The target is a rhodanese-like domain-containing protein from Gammaproteobacteria.

Target sequence: MKIIGDDDVVFVDVREAGEITKNGKIRGAVHVPRGVLEFQIDPSSSMHNDVFSSGKKIIFYCASGGRSMLAAGVAAEMGLSDPVFLEGGFKAWEKAGGAIDRESE

Starting binder sequence: QSAKDMFPEEDIKQYLYGLSAFKVSRATGKDFIELRALIEKEGDGLAEFLINQGLTLKEAFDIFYNAALKRYQ

Backbone model:
Amino acid sequence: MKIIGDDDVVFVDVREAGEITKNGKIRGAVHVPRGVLEFQIDPSSSMHNDVFSSGKKIIFYCASGGRSMLAAGVAAEMGLSDPVFLEGGFKAWEKAGGAIDRESE
Amino acid sequence: QSAKDMFPEEDIKQYLYGLSAFKVSRATGKDFIELRALIEKEGDGLAEFLINQGLTLKEAFDIFYNAALKRYQ
Repeated sequence: MKIIGDDDVVFVDVREAGEITKNGKIRGAVHVPRGVLEFQIDPSSSMHNDVFSSGKKIIFYCASGGRSMLAAGVAAEMGLSDPVFLEGGFKAWEKAGGAIDRESE
Repeated sequence: QSAKDMFPEEDIKQYLYGLSAFKVSRATGKDFIELRALIEKEGDGLAEFLINQGLTLKEAFDIFYNAALKRYQ
């Protein structure tokens, strides 16, 4: 069984930039603010983010899970294979002692 | 299960605006960023109405998207 980890999985942070500046993000996460999500998923868009065409497992997250659950739904509607979200979001990750990237650190 | 029971109203609105703007942009060739702003501004009343009807997320989206497509095509 392959552990969901470094090479095959990417966290996608759908929070606003100010939340990241204030609280940090999950280490290695790609920031895709909710307002541009669809354009970054769409492979025909000039704003496409290659993370969504990488074949990696996409785990969306937000502060507590609600926004990212809906983001995973959008991604599925747009054809991503098995997008999921992080239950409890950044708050649960932080409480569990998960690795965090901070902008000023 | 109704969308309102599952998600805060603002999160439902962002879902409706974003996915509708994407699909209308693809159908019409019009700019996504401009459409998203227009759909949010002009569709807020419809979004609130649909959210309060006890619709599932899919039902609310289908109605909202079709209205946006008619308006902006």

All structures here are computed models of the binder with its target, and all binding outcomes are predictions drawn from them, not measurements.

The first trial made the swap A27K in the starting design, which served as the parent, the best design so far. A27, in the binder's first helix, had no lasting contact with the target. Predicted affinity was essentially unchanged, and the swap was not kept. The lysine found no partner either, and although the binder's R36 now lay against the target's F39, that brought no evident benefit.

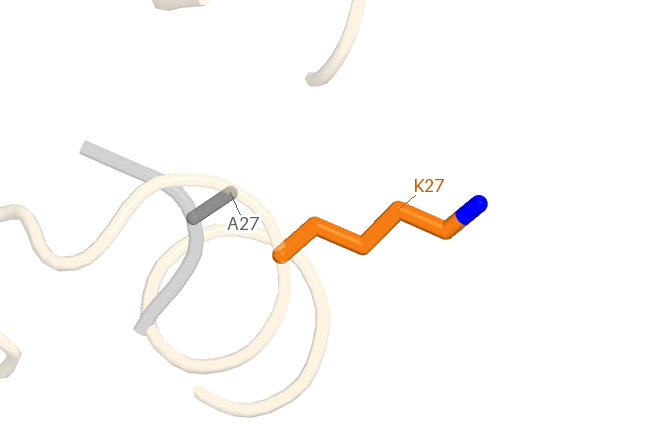
The A27K swap, with no target residue near enough to draw; close-ups show the old side chain in gray, the new one in orange and target residues in blue. The close-ups each come from a single predicted structure, whose polar contacts are dashed; a bond that most other predictions lack is treated as absent in the text.

The second trial combined D11L and F22S, both in the first helix. D11 had grazed the target's R67 and L70, while F22 had rested against its E38, D42 and M78. Predicted affinity decreased, and the pair was dropped. The variant could not be placed reliably on the target. Losing a large ring to serine may have left a gap, but removing the negative charge near the target's R67 could also have mattered.

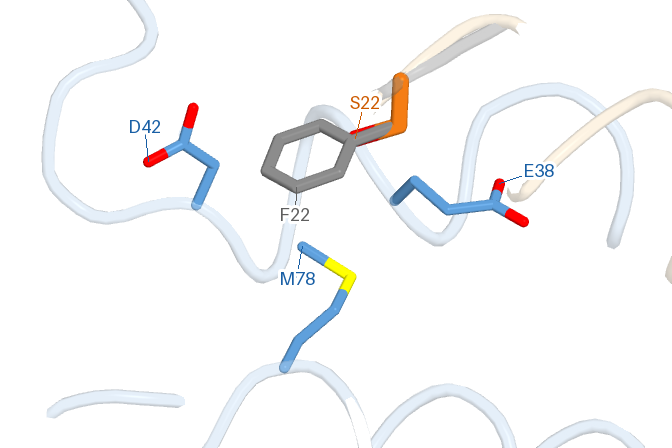
F22S, with the variant laid onto the earlier design's pose, beside target residues E38, D42 and M78.

Next came L19Y with I33V. L19, in the first helix, had leaned on the target's E77, and I33, in the second, had no consistent partner. Together the swaps were expected to hurt, so the parent stayed. No dependable model of the complex emerged. Tyrosine may have been too bulky for the leucine's place, though its effect could not be separated from that of the shorter side chain at 33.

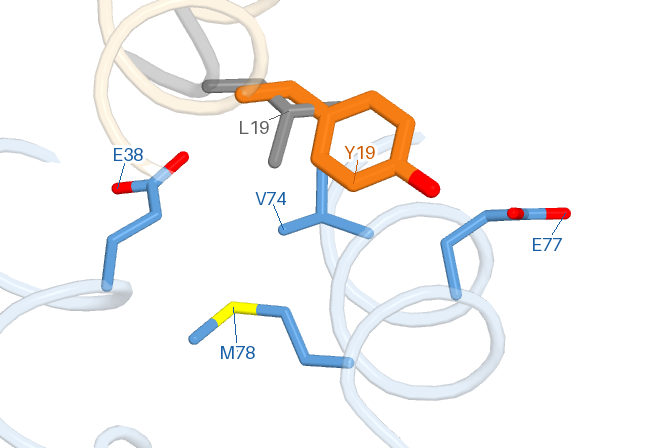
L19Y with target residues E38, V74, E77 and M78.

The fourth trial changed two aromatic residues, through Y15G and F32W. Y15, in the first helix, had covered the target's L70, G73 and V74, and F32, in the second, had met its F39. The pair lowered predicted affinity and was discarded. The binding geometry became uncertain. Glycine removes all side-chain cover from a nonpolar patch and tends to destabilize a helix, while tryptophan demands extra room, so either swap could have been responsible.

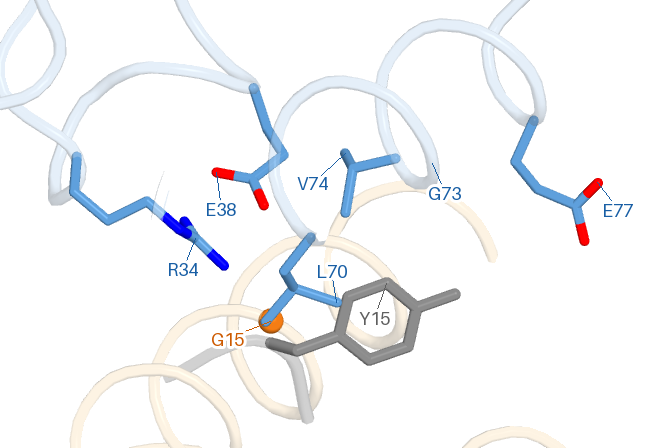
Y15G with target residues R34, E38, L70, G73, V74 and E77.

F7I was tried alone. F7 sat in the loop before the binder's first helix, with its ring against the target's M69 and L70. Predicted affinity fell, and phenylalanine was retained. The model gave no trustworthy position for the variant. Since isoleucine is also nonpolar, hydrophobicity alone was apparently insufficient, and the reach and flat face of the ring probably suited this patch better.

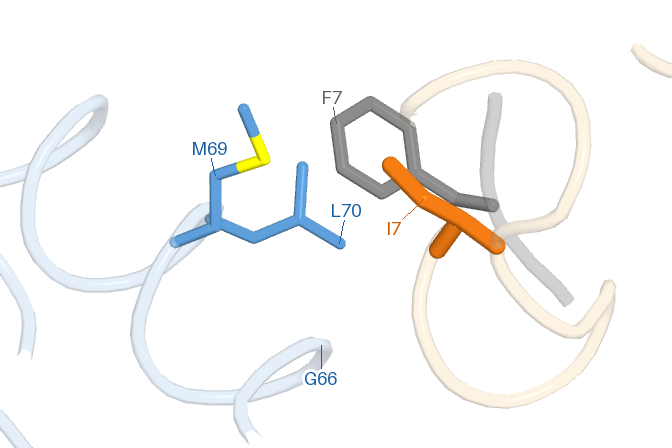
F7I, with the variant laid onto the earlier design's pose, beside target residues G66, M69 and L70.

The sixth trial paired S20A in the first helix with G45D in the second. Neither original residue was in regular contact with the target. Predicted affinity increased, and this variant became the parent. The new residues also stayed clear of the target. The binder's R36 came to rest on the target's F39, but it had done so in the first trial without benefit, so the contacts did not explain the gain. Alanine favors a helix more than serine does, and aspartate more than glycine, so one or both swaps may have steadied the binder's fold.

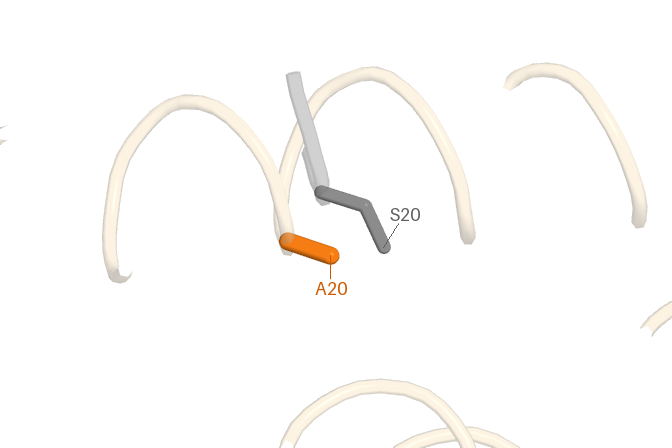
S20A, with no target residue near enough to draw.

In the new parent, L19V shortened the side chain that lay against the target's E77. This swap was expected to hurt and was set aside. Valine still reached E77 and also met the target's V74, while the binder's Y15 picked up the target's G73. More contacts thus did not mean higher predicted affinity. Valine branches close to the backbone and suits a helix less well than leucine, and it may have fitted the surface less snugly.

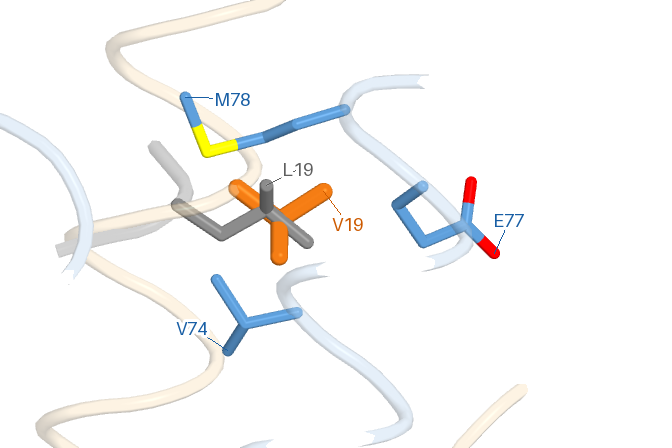
L19V with target residues V74, E77 and M78.

The eighth trial introduced G18K in the first helix, where the glycine had only brushed the target's E38. Predicted affinity dropped sharply, and the parent was kept. The variant had no well-defined placement. A lysine near a glutamate might promise a salt bridge, but a glycine at an interface often marks a spot with little room for any side chain. The target's positively charged R34 was also close by.

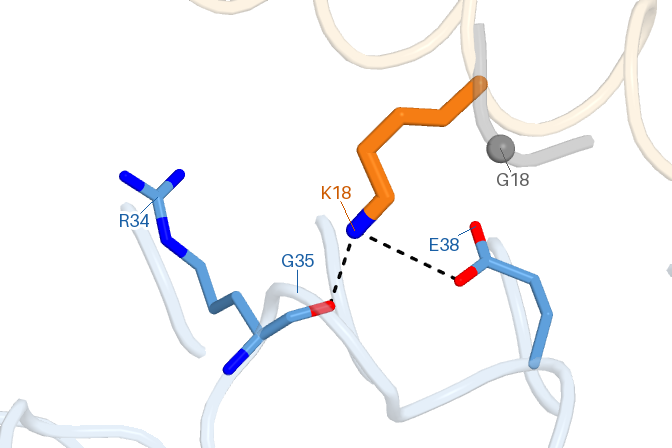
G18K with target residues R34, G35 and E38.

R26Q then replaced a first-helix arginine that had formed a salt bridge with the target's D42. The prediction was for lower affinity, so arginine stayed. Glutamine made no lasting contact with the target. Being shorter and neutral, it could not reproduce the charge pairing, which was the likely source of the loss.

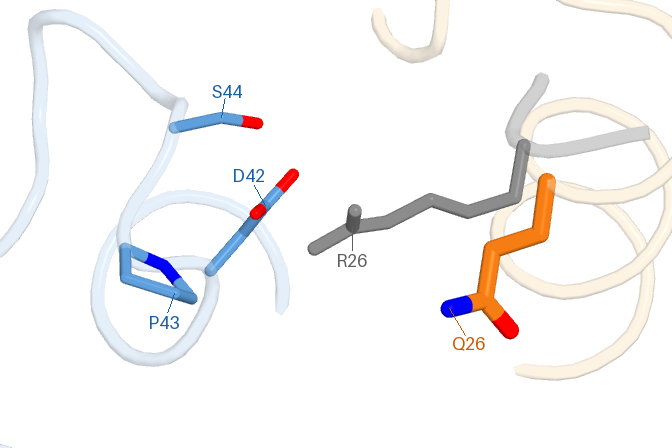
R26Q with target residues D42, P43 and S44.

The tenth trial joined D11E to F32Y. In the parent, D11 lightly touched the target's R67 and L70, and F32 lay against its E38 and F39. These swaps were expected to hurt greatly, and neither was carried forward. The complex could not be modeled with any certainty. Both changes look conservative, one adding a methylene and the other a hydroxyl, but at least one of the sites seemed intolerant of a longer side chain of this kind.

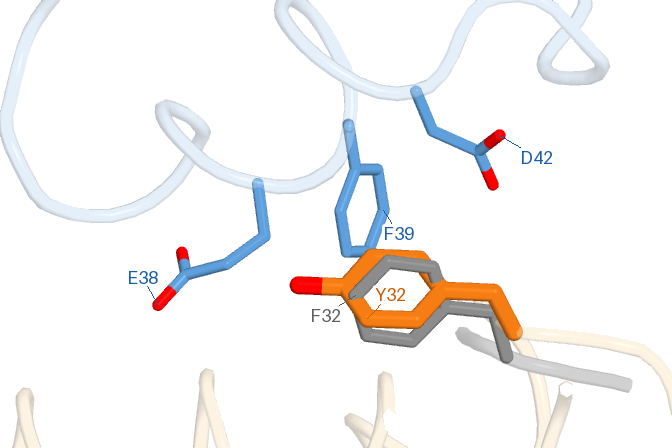
F32Y with target residues E38, F39 and D42.

F32M, made alone, exchanged the same ring beside the target's E38 and F39 for a flexible thioether chain. Predicted affinity increased greatly, and the variant became the parent. Methionine kept both partners and extended to the target's D42, while the neighboring binder residue I33 gained contact with the target's M47. An unbranched chain can bend along a surface that a rigid ring fits poorly, which may have let the second helix settle more closely. That reading also agreed with the tryptophan and tyrosine variants, although each had carried another swap.

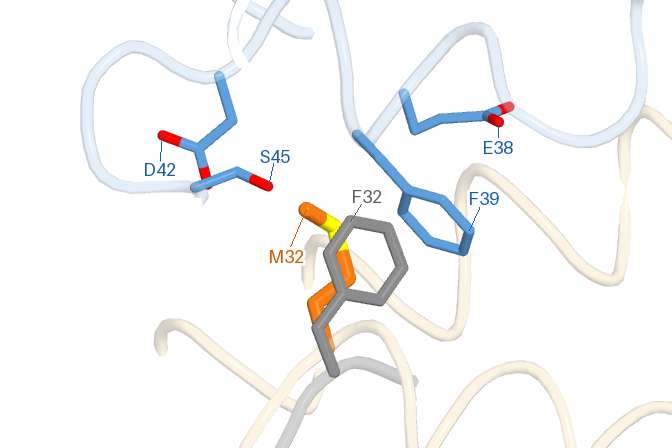
F32M with target residues E38, F39, D42 and S45.

The twelfth trial combined A3F with L19Y. A3, in the binder's opening loop, had no persistent target contact, and L19 still rested on the target's E77. There was a large decrease in predicted affinity, and the pair was abandoned. No reliable arrangement of the two proteins was found. Tyrosine at 19 had now accompanied a loss alongside different partner swaps, which strengthened the suspicion of crowding there without isolating it.

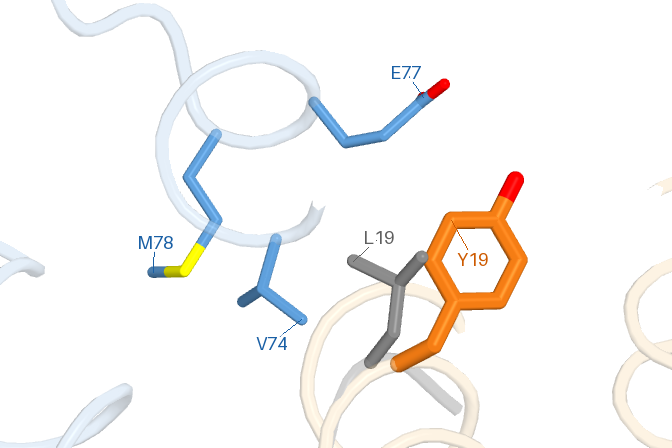
L19Y, with the variant laid onto the earlier design's pose, beside target residues V74, E77 and M78.

F7Y and F22L followed. F7 had covered the target's M69 and L70, and F22 now lay against its D42 and M78. Predicted affinity decreased steeply, leaving the parent in place. How the variant sat on the target was unresolved. A hydroxyl at 7 may have been unwelcome on a nonpolar patch, or leucine at 22 may have filled too little of the space the ring had occupied.

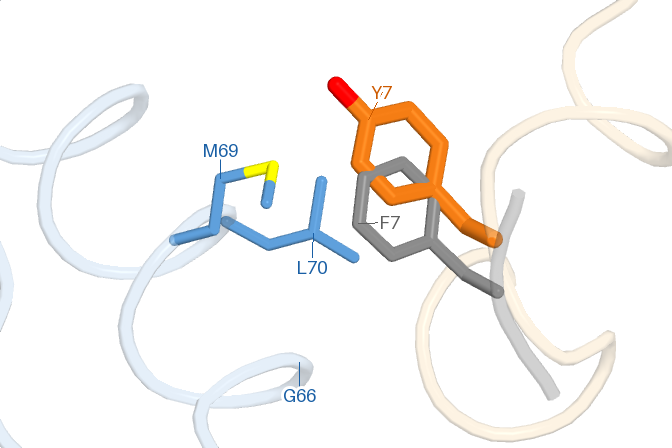
F7Y with target residues G66, M69 and L70.

The fourteenth trial made D11N and I33M. In this parent, D11 lay along the target's R67, and I33 sat against its F39 and M47. The combination was expected to hurt and was not adopted. Methionine kept the isoleucine's partners, but asparagine only skimmed the target's G66, R67 and L70, and the binder's R36 lost a hydrogen bond to the backbone of the target's G35. Neutralizing residue 11 may have weakened its attraction to R67, or the swap at 33 may have shifted R36, a helical turn away.

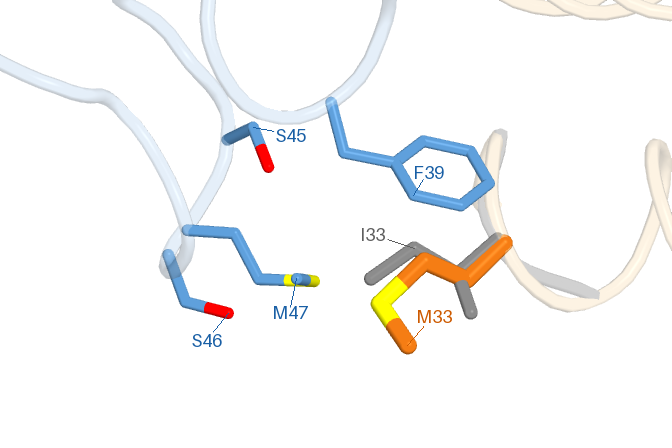
I33M with target residues F39, S45, S46 and M47.

D62N removed a charge from the binder's third helix, at a residue that did not engage the target. Predicted affinity held about level, and the parent was retained. Asparagine likewise made no regular contact, consistent with a position that had little part in recognition.

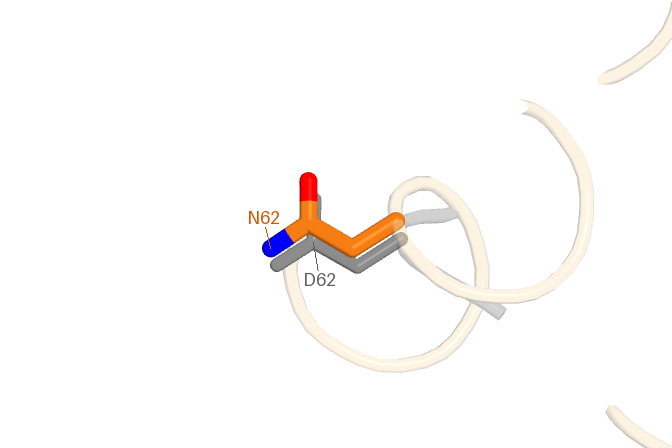
D62N, with no target residue near enough to draw.

The sixteenth trial placed F22V and R26I on the same face of the first helix. F22 had touched the target's D42 and M78, and R26 had paired its charge with D42. Predicted affinity fell by a wide margin, and both swaps were discarded. Valine contacted the target's E38 and M78, while isoleucine found no partner. Neither position now engaged D42. Losing the salt bridge had already been unfavorable in R26Q, and giving up the ring may have added to the cost.

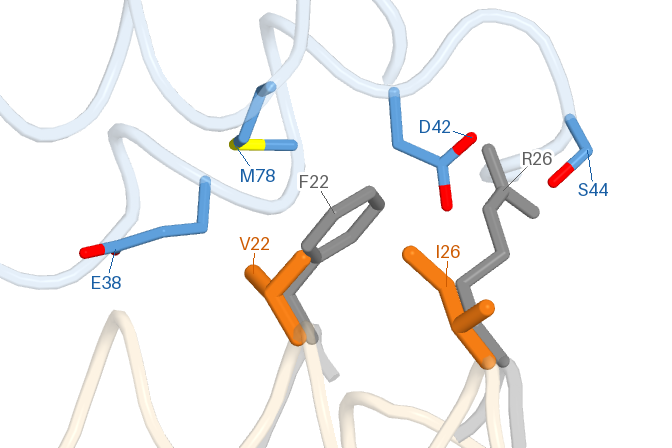
F22V and R26I with target residues E38, D42, S44 and M78.

I12A trimmed a first-helix residue that had made only glancing contact with the target's L70. The swap decreased predicted affinity, so isoleucine stayed. Alanine touched L70 just as lightly, and the contacts offered no explanation. The larger side chain may have helped to brace the binder's own fold.

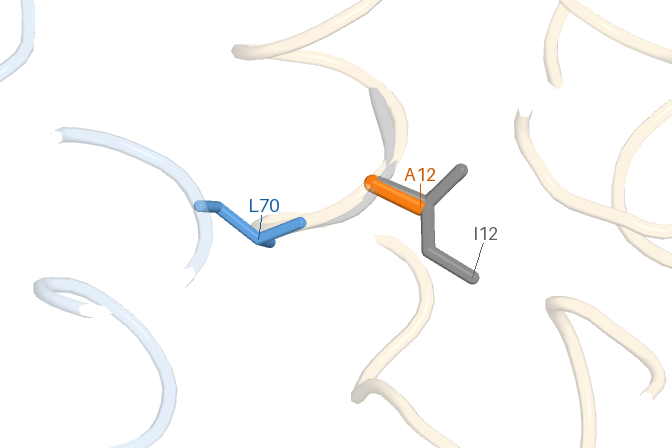
I12A with target residue L70.

The eighteenth trial added hydroxyls through F22Y and F49Y. F22 had rested on the target's D42 and M78, whereas F49, in the second helix, had no settled contact. The pair was expected to help and became the new parent. Y22 stayed against M78 but no longer lay on D42, Y49 remained clear of the target, and the binder's R36 lost a salt bridge with the target's E38. These contacts did not account for the gain, and neither swap could be credited alone. Tyrosine did preserve the ring at 22, and its polar tip may have suited the acidic surroundings.

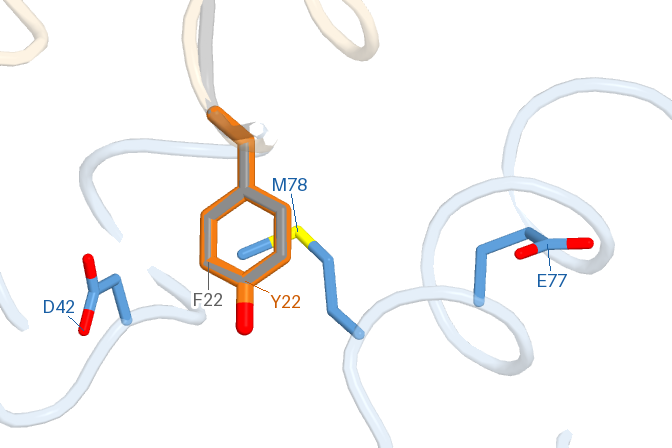
F22Y with target residues D42, E77 and M78.

G18K was then tried together with Y22V. G18 had been in faint contact with the target's R34 and E38, and Y22 had covered its M78. A large decrease in affinity was predicted, and the parent stood. Lysine lay against R34 and E38 and formed a hydrogen bond to the R34 backbone, while valine touched E38 and M78. The binder's D11 left the target's R67 for a salt bridge with R34, and the binder's R36 regained its bridge with E38. However, the binder's Q14 lost both its backbone hydrogen bond and its packing with R34. The lysine may have forced a rearrangement that cost more than the new bonds returned, in keeping with its result alone, though the missing ring could also have contributed.

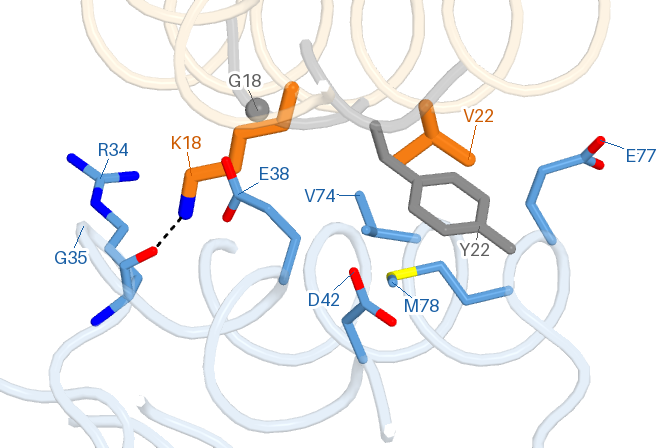
G18K and Y22V with target residues R34, G35, E38, D42, V74, E77 and M78.

The best design overall came from the eighteenth trial and carried S20A, F22Y, F32M, G45D and F49Y. Its modeled interface was well defined, and its predicted affinity was far above that of the starting design.

Final binder sequence: QSAKDMFPEEDIKQYLYGLAAYKVSRATGKDMIELRALIEKEGDDLAEYLINQGLTLKEAFDIFYNAALKRYQ

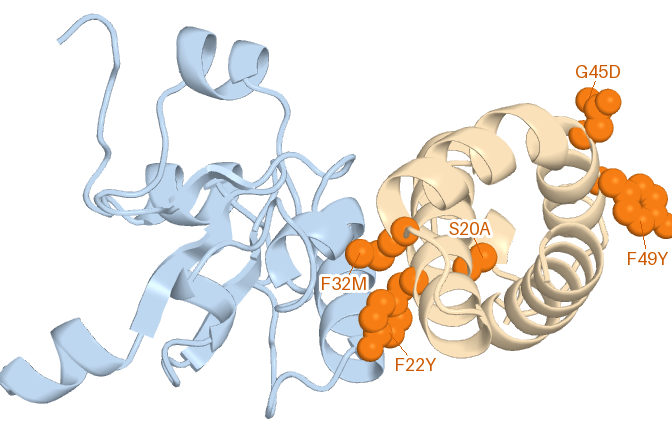
The whole final complex, with the target in pale blue, the binder in pale orange and the side chains that differ from the start as orange spheres.

For this target, the predictions favored nonpolar side chains of particular shapes along the helical surface from G66 to M78. In the final model, the binder's F7 covered the target's G66, M69 and L70, Y15 covered L70 and V74, L19 lay on E77, and Y22 lay on M78. Phenylalanine was preferred at 7, leucine at 19 and an aromatic ring at 22, while the ring at 15 appeared worth keeping. In the binder's second helix, flexible M32 fitted against the target's E38, F39 and D42, the clearest gain from a single swap, with I33 beside it on the target's F39 and M47.

Polar residues completed the modeled interface. The binder's D11 lay along the target's R67, Q14 made a backbone hydrogen bond with R34, and K23 formed a salt bridge with E77. The binder's R36 rested on F39 and bonded to the G35 backbone, despite the like charge of the target's R34 nearby. Arginine was favored at binder position 26, although its bridge to D42 was not among the final model's contacts.

The predictions argued against lysine in place of the binder's G18 and against shortening I12 or L19. With less certainty, because the swaps came in pairs, they also disfavored replacing D11, putting tyrosine at 19, dropping the ring at 22 and enlarging the ring at 32. Away from the interface, they favored keeping A20 and D45 together, and Y49 alongside Y22. Throughout, added contacts alone were a poor guide to predicted affinity, and the shape of a side chain seemed to matter as much as its chemical class.